# Side-chain substitutions in a nanobody against a *Vibrio aestuarianus* DUF1330 protein

A lysine sits in a helical stretch of the DUF1330 domain-containing protein from *Vibrio aestuarianus*, with an aspartate and a phenylalanine close by. Together with hydrophobic residues on neighbouring strands, they form the site addressed here by a 118-residue nanobody. All structures and changes in binding come from a computational model, and none is measured.

Target sequence: MYEFLVGLEVSNDEVYSDYRSAMKPILKSFGGSFGFDFVVSEVLLSEVDDPINRVFTIRFPSQTAAEAFFSDSEYLKIKAQYFDASVSHTTIISSYEKAT

Starting nanobody: QVQLQESGGGLVQAGGSLRLSCAASGYTDSTLQYGWYRQAPGKEREFVAAITSEGSTDYADSVKGRFTISRDNAKNTVYLQMNSLKPEDTAVYYCAALDRRLYLSNYWGQGTQVTVSS

This is the structural model for those sequences.
């Protein structure tokens, strides 16, 4: 299983919620899922200057499945319309192989 | 690394037209997807238009039929033709580029001001 630990600065909660609703069926069709999903109350320490107010993990059966999802034409329409309009900064904190 | 520079903004009367340009430099190629976004003072950033590396386009409902996104891969440049402009179109317009290999990350331009007077 391949997993990403992601921090975001969400600037528009309503539009970001629309992103999650629209992308979830497509994510599932690639075998992907969320693991953890947190609203951040306070950042105590960060290696980056960009704000982080949301942290989640997103996982796939393999790195190849992740690459296919993030390149999918229907997903990219949803990302452009909702994610890119509602997220000011994206921090990929880590990516790694994860034992199932 | 991709760097984006918007141009073509300015002051125009309602019903007028403007053409925005976004020049991409650095690690550019024909695989980039581009988008235009806008933000008015005191409002949230909103989607305007996107164009895939294959040339497929998508538009916000508020601009359909008035705005056209296009790309010139030889020049690594993306355009937004804005016709029938309304005061509600007044905003800073931002260009974004997505390399499919960067997952959730985008490159952003610094923005260009469009002001539509009534």
């Amino acid at each position: 299983m391949y997993e990403f630990l992601v921090g975001l600065e969400v600037s528009n909660d309503e539009v970001y919620s629309d992103y999650r609703s629209a992308m979830k069926p497509i994510l599932k069709s690639f075998g992907g899922s969320f693991g953890f999903d947190f609203v951040v109350s306070e950042v105590l320490l960060s290696e980056v200057d960009d704000p982080i107010n949301r942290v989640f993990t997103i996982r796939f059966p393999s790195q190849t499945a992740a690459e296919a999802f993030f390149s999918d034409s229907e997903y990219l329409k949803i990302k452009a319309q909702y994610f890119d309009a509602s997220v000011s900064h994206t921090t990929i904190i880590s990516s790694y192989e994860k034992a199932t | 690394q991709v760097q984006l520079q918007e141009s073509g903004g300015g002051l125009v009367q309602a019903g007028g037209s403007l053409r925005l340009s976004c020049a991409a430099s650095g690690y550019t190629d024909s695989t980039l997807q581009y988008g235009w976004y806008r933000q008015a003072p005191g409002k949230e950033r909103e989607f305007v238009a996107a164009i895939t590396s294959e040339g497929s386009t998508d538009y916000a409902d508020s601009v359909k039929g008035r705005f056209t996104i296009s790309r010139d891969n030889a020049k690594n440049t993306v355009y937004l033709q804005m016709n029938s402009l309304k005061p509600e179109d007044t905003a800073v317009y931002y260009c974004a580029a997505l390399d499919r290999r960067l997952y959730l990350s985008n490159y952003w331009g610094q923005g260009t001001q469009v002001t539509v007077s009534s």

Numbering is sequential along each chain and follows no antibody scheme. In the starting model, binder framework residues Tyr37, Arg45 and Phe47 meet the target around Ala80 and Asp84. From the binder's CDR3, Tyr103 and Leu104 lie against target Phe70 and the strands, while Asn106 hydrogen-bonds to target Lys79 and Asp84. Every substitution is made in the binder, and each variant is compared with its parent, the best design at that point.

## T31I

According to the prediction, T31I makes the binder worse at holding the target. Neither threonine nor isoleucine makes a steady contact from this CDR1 position, but the pose shifts. Binder Leu32 and Gln33 reach target Glu67 and Ser71, while binder Tyr37 loses its hydrogen bond to the target's Ala80 backbone and its contact with Asp84 and Ala85. The new contacts apparently fail to compensate.

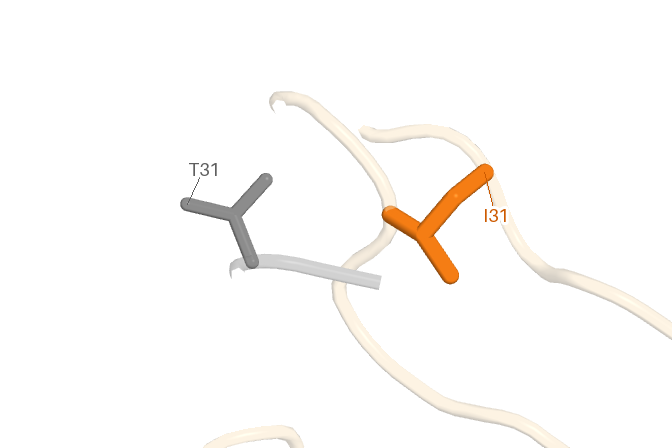
T31I, with the old binder laid onto the new pose, the old side chain gray and the new one orange; target residues, blue in these close-ups, are too distant to be drawn. In every panel, a dashed line is a polar contact in that particular model; the text counts only contacts that most of the models share.

## R100I and L104Y

R100I with L104Y is expected to lower affinity sharply, and the model finds no reliable pose. In the parent's CDR3, Arg100 only grazes target Ser71 and Leu76, whereas Leu104 nestles against target Val6, Phe70 and Phe83. A bulky tyrosine with a polar hydroxyl may fit this hydrophobic patch poorly, although the two substitutions cannot be separated.

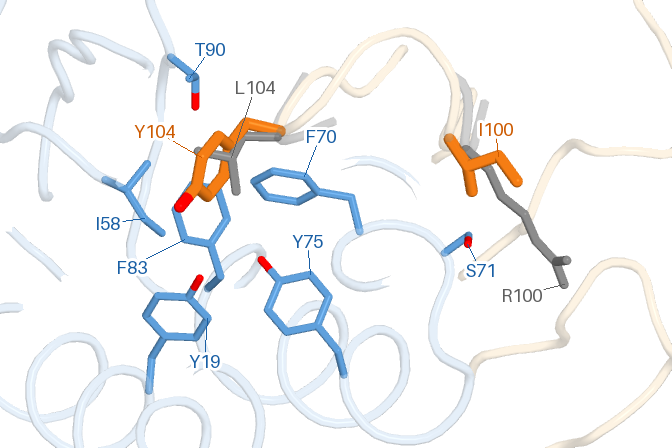
L104Y and R100I, with target residues including Phe70, Ser71 and Phe83.

## N106K

With N106K, the modelled binder ends up binding far worse and has no convincing placement. Asparagine's amide can both accept and donate hydrogen bonds, which suits the oppositely charged Lys79 and Asp84 of the target. Lysine can only donate, and probably brings a positive charge too close to Lys79.

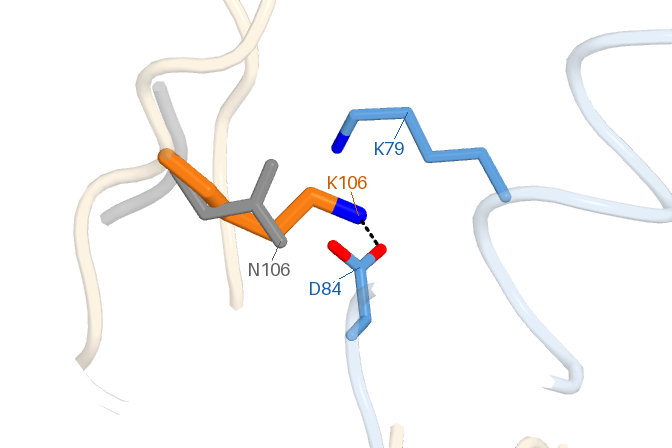
N106K, with target Lys79 and Asp84.

## L98T and L104F

Against the parent, the L98T/L104F variant loses on predicted affinity. In CDR3, the shorter Thr98 keeps target Leu76 but gives up Lys79. Phe104 retains the leucine's partners, adds target Phe56, Thr90 and Ile92, and bonds to Lys79 through its backbone. The pose shifts, however: binder Asp58 forms a salt bridge with target Lys77 but approaches the like-charged Glu74, and binder Tyr37 again loses its bond to target Ala80. Broader contact at one position does not ensure a better interface.

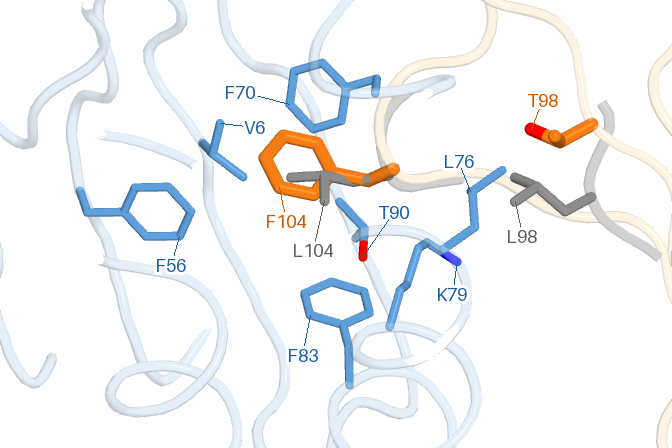
L104F and L98T, with target residues including Phe56, Phe70, Leu76 and Lys79.

## A50G and L98F

The prediction for A50G with L98F is a much poorer hold on the target, with no dependable pose. Ala50, in CDR2, only brushes target Ala80, while Leu98 rests on target Leu76 and Lys79. A rigid ring may crowd that helical surface, or glycine may loosen the binder's fold.

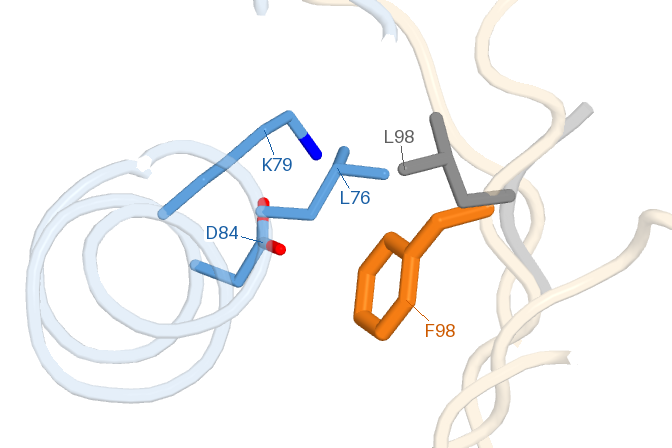
L98F, with target Leu76, Lys79 and Asp84.

## D58T

D58T is expected to raise affinity, and this variant becomes the parent. In CDR2, the aspartate has only marginal contact with target Gln81, and the threonine is similarly marginal with Lys77 and Gln81. These contacts do not explain the gain, though a small neutral residue may be easier than a carboxylate to shield from water at the interface edge.

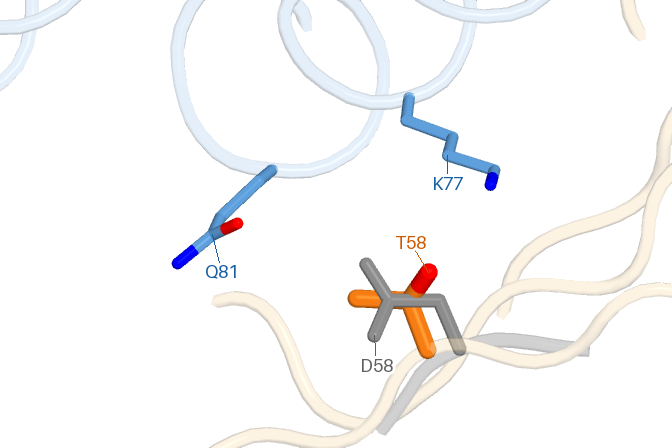
D58T, with target Lys77 and Gln81.

## N106H

As for N106H, the binder is predicted to bind far worse. Histidine keeps the hydrogen bond to target Asp84 but loses the one to Lys79, and binder Arg100 comes away from target Ser71. The ring seems unable to reproduce the geometry with which asparagine links both charged residues.

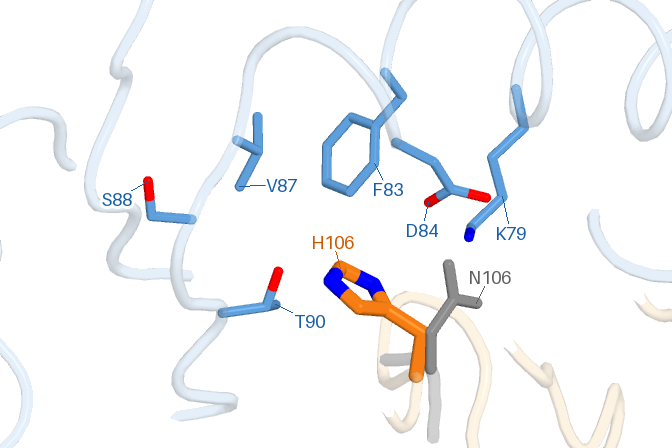
N106H, with target residues including Lys79, Phe83 and Asp84.

## S56N and L104T

The S56N/L104T variant loses heavily to the parent on computed affinity and lacks a reliable pose. Ser56, in CDR2, scarcely meets target Lys77. Leu104, by contrast, covers target Val6, Phe70 and Phe83, and its backbone bonds to Thr90. A short, polar threonine would probably leave this patch underfilled, although S56N may contribute.

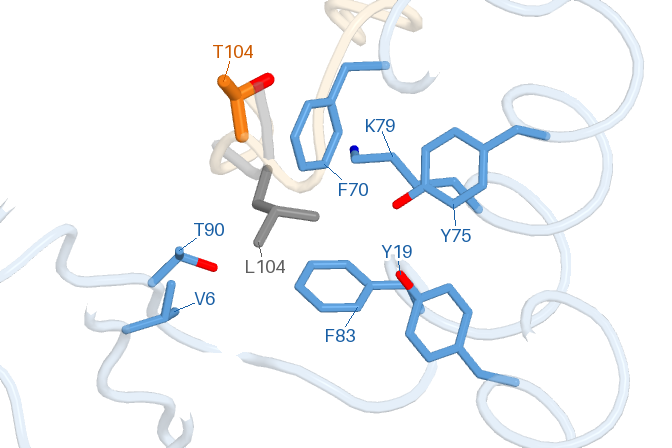
L104T, with the variant laid onto the earlier design's pose and target residues including Val6, Phe70 and Phe83.

## D29G and S53D

According to the model, D29G with S53D makes the binder better at holding the target, and both are carried forward. Neither position, in CDR1 and CDR2 respectively, has a steady contact before or after. Elsewhere, binder Leu32 settles on target Ser71 and the Leu104 backbone bonds to target Lys79, while binder Arg100 and Trp108 leave target Ser71 and Asp84. The benefit is presumably indirect, perhaps through loop conformation, and belongs to the pair.

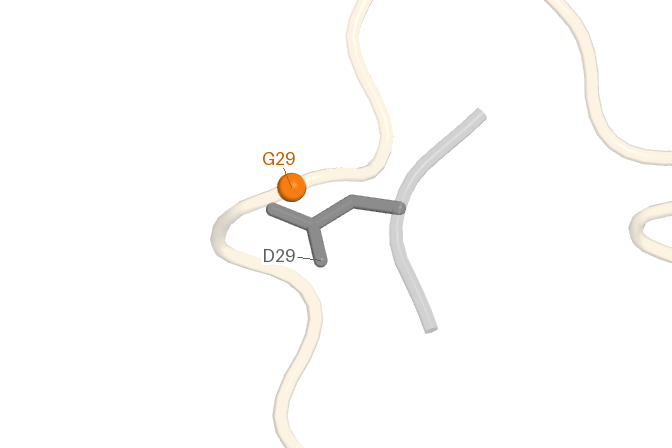
D29G, with no target residue near enough to be drawn.

## Y103E and L104T

Y103E with L104T is expected to reduce affinity severely, leaving no credible pose. In the parent, Tyr103 lies on target Phe4 and Phe70, next to the patch that Leu104 covers. Placing a charge and a small polar group against these rings probably removes much of the hydrophobic burial that holds CDR3 in place.

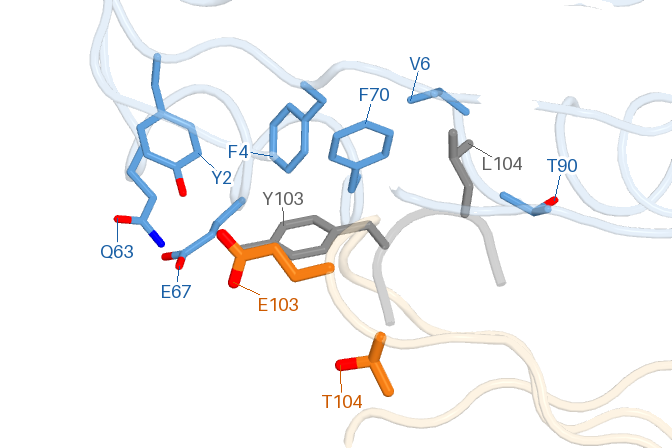
L104T and Y103E, with the variant laid onto the earlier design's pose and target residues including Phe4, Val6 and Phe70.

## T31I and S56I

With T31I and S56I, the modelled binder ends up binding better, and this variant becomes the parent. Ile31 still makes no steady contact. Ile56 exchanges serine's hydrogen bond to target Lys77 for glancing contact with Ser73 and Lys77. Binder Thr58 now rests on target Gln81, while binder Tyr37 leaves target Ala85. These changes offer no clear explanation. T31I alone was unfavourable in the starting design, so either its partner or the altered background may matter.

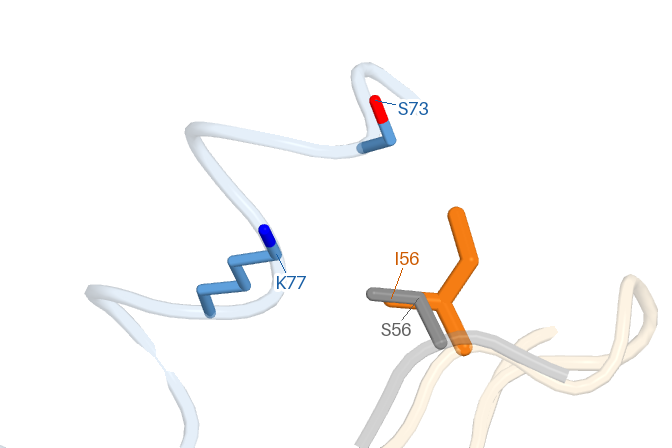
S56I, with target Ser73 and Lys77.

## R100S and S105Q

Against the parent, the R100S/S105Q variant roughly ties on predicted affinity and is not retained. In CDR3, Ser100 loses arginine's faint contact with target Ser71. The longer Gln105 goes from serine's light touch on target Thr90 to a hydrogen bond with its backbone, and lies against Thr90 and Ile92. Binder Tyr37 and Trp108 also regain target Ala85 and Asp84. The added contacts may be worth little, or may be offset by losing the arginine.

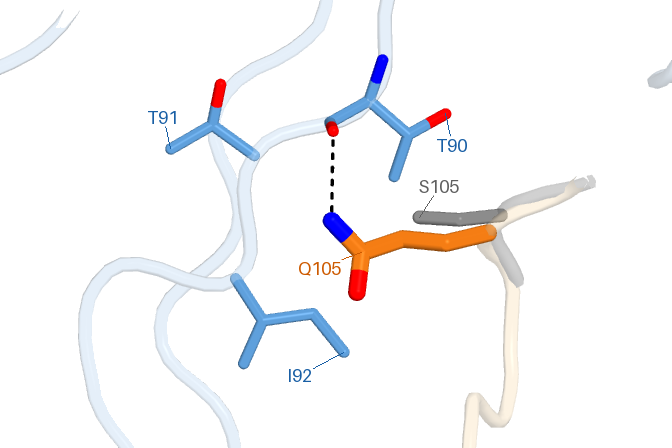
S105Q, with target Thr90, Thr91 and Ile92.

## Q33E and Y103R

By the prediction, Q33E with Y103R leaves the binder far worse at holding the target, without a trustworthy pose. Gln33, in CDR1, lies on target Leu76 and hydrogen-bonds to its backbone, a bond that glutamate could not donate. Arginine, meanwhile, brings a charge to where Tyr103 meets target Phe4 and Phe70. Either change could be responsible.

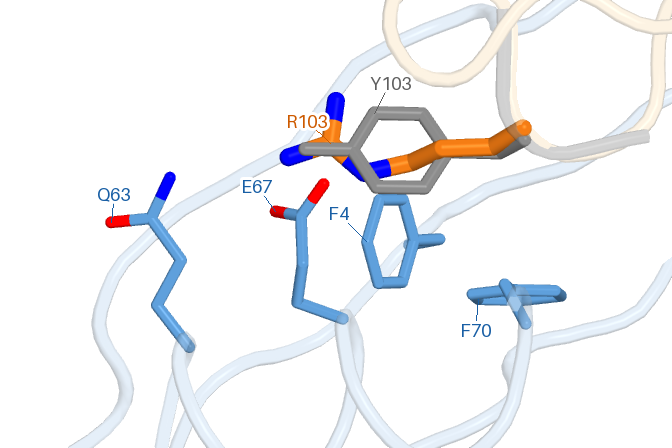
Y103R, with target Phe4, Gln63, Glu67 and Phe70.

## T58D and L104F

T58D with L104F is expected to lower affinity greatly. Asp58 trades threonine's firm contact with target Gln81 for slight contact with Lys77 and Gln81, undoing an earlier favourable substitution. Phe104 keeps all the leucine's contacts and adds target Ile92. The contacts do not account for so large a loss, and strain from the larger ring remains a possibility.

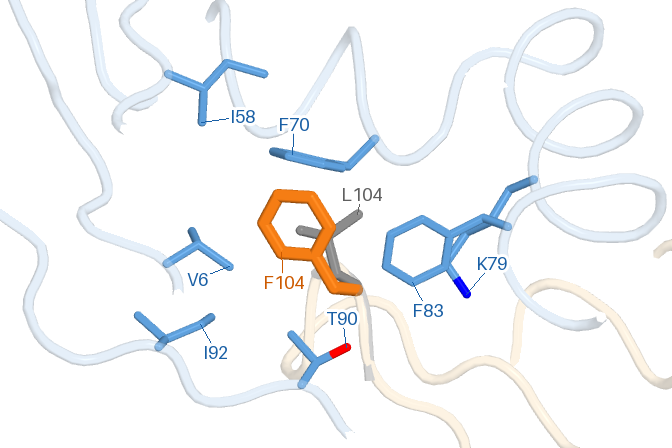
L104F, with target residues including Val6, Phe70, Phe83 and Ile92.

## L32I and T58S

As for L32I and T58S, the binder is predicted to bind about as well as before, and the parent stands. In CDR1, Ile32 keeps target Ser71 and adds Leu76, while binder Tyr103 gains target Ile92. Ser58, lacking threonine's methyl group, lets go of target Gln81. These conservative changes may each be tolerated, or may cancel.

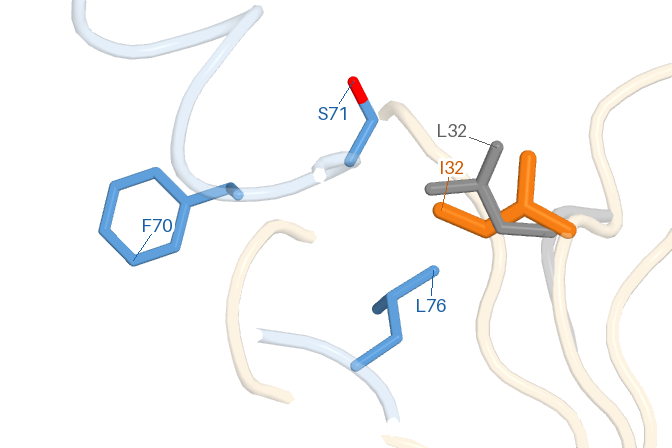
L32I, with target Phe70, Ser71 and Leu76.

## T58Y

The T58Y variant loses to the parent on computed affinity. Tyrosine lies against target Lys77 instead of Gln81, and binder Leu98 and Trp108 gain contact with target Leu76 and Asp84. The loss is not evident from these contacts, but it is consistent with position 58 preferring a small, neutral side chain.

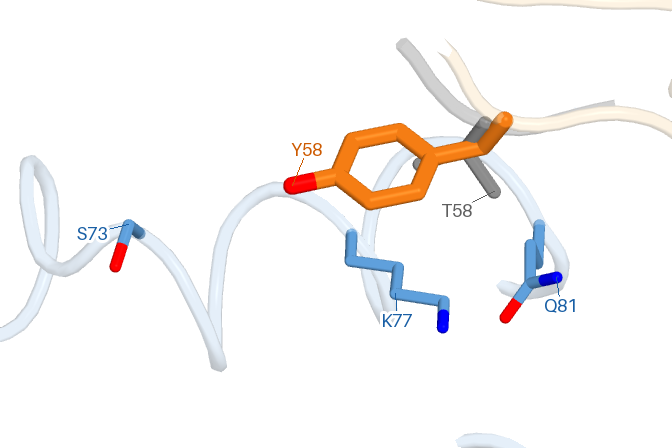
T58Y, with target Ser73, Lys77 and Gln81.

## L32F and N106D

According to the prediction, L32F with N106D makes the binder much worse at holding the target. Phe32 adds target Glu67 to its Ser71 contact. Asp106 forms a salt bridge with target Lys79, but sits near the like-charged Asp84, to which asparagine was bonded. The pose shifts, and binder Gln33 and Tyr37 lose their bonds to the target backbone at Leu76 and Ala80. Repulsion is a plausible cause, though the larger Phe32 may share responsibility.

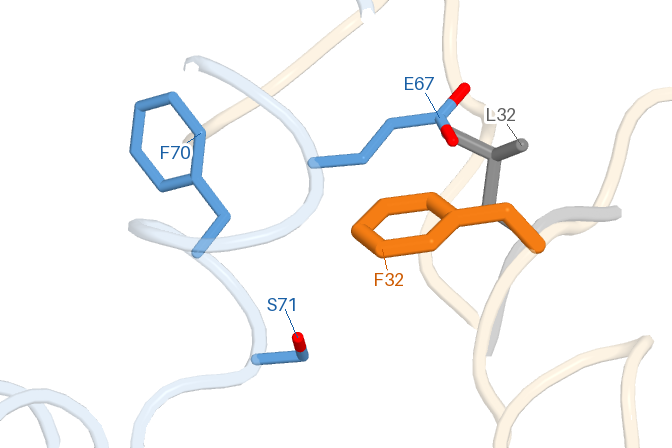
L32F, with the old binder laid onto the new pose and target Glu67, Phe70 and Ser71.

## The resulting design

The best design overall carries D29G, T31I, S53D, S56I and D58T. It is predicted to bind far better than the starting nanobody, with a confidently modelled interface and an unchanged CDR3 sequence.

Final nanobody: QVQLQESGGGLVQAGGSLRLSCAASGYTGSILQYGWYRQAPGKEREFVAAITDEGITTYADSVKGRFTISRDNAKNTVYLQMNSLKPEDTAVYYCAALDRRLYLSNYWGQGTQVTVSS

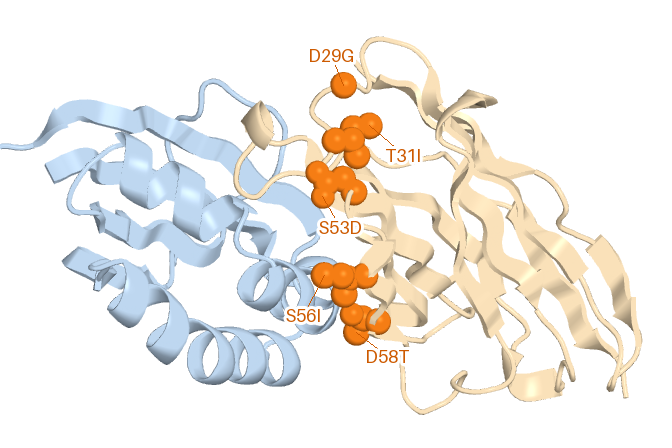
The final complex, with the target pale blue, the binder pale orange and side chains that differ from the start as orange spheres.

## What the target asks of a binder

The predictions favor hydrophobic cover for target Phe4, Val6, Phe70 and Phe83, supplied by an aromatic residue at binder position 103 and leucine at 104. They also favor a compact, neutral amide at 106 that links target Lys79 and Asp84, with Leu98 lying against Lys79. The evidence is most direct for Asn106, since positions 98, 103 and 104 change only in paired substitutions.

Around this centre, the favored pose has binder Gln33, Tyr37 and Arg45 bonded to the target backbone at Leu76, Ala80, and Asp84 and Val87, respectively. Binder Phe47 covers target Ala80 and Gln81, and a small neutral residue suits position 58. The predicted gains arise in CDR1 and CDR2, at or beyond the interface edge.

The model argues against charge at binder positions 103 and 106, rings at 98, 104 and 106, a short polar residue at 104, and aspartate or tyrosine at 58. It also disfavors gaining contacts through a shift in pose that breaks the bond between binder Tyr37 and target Ala80.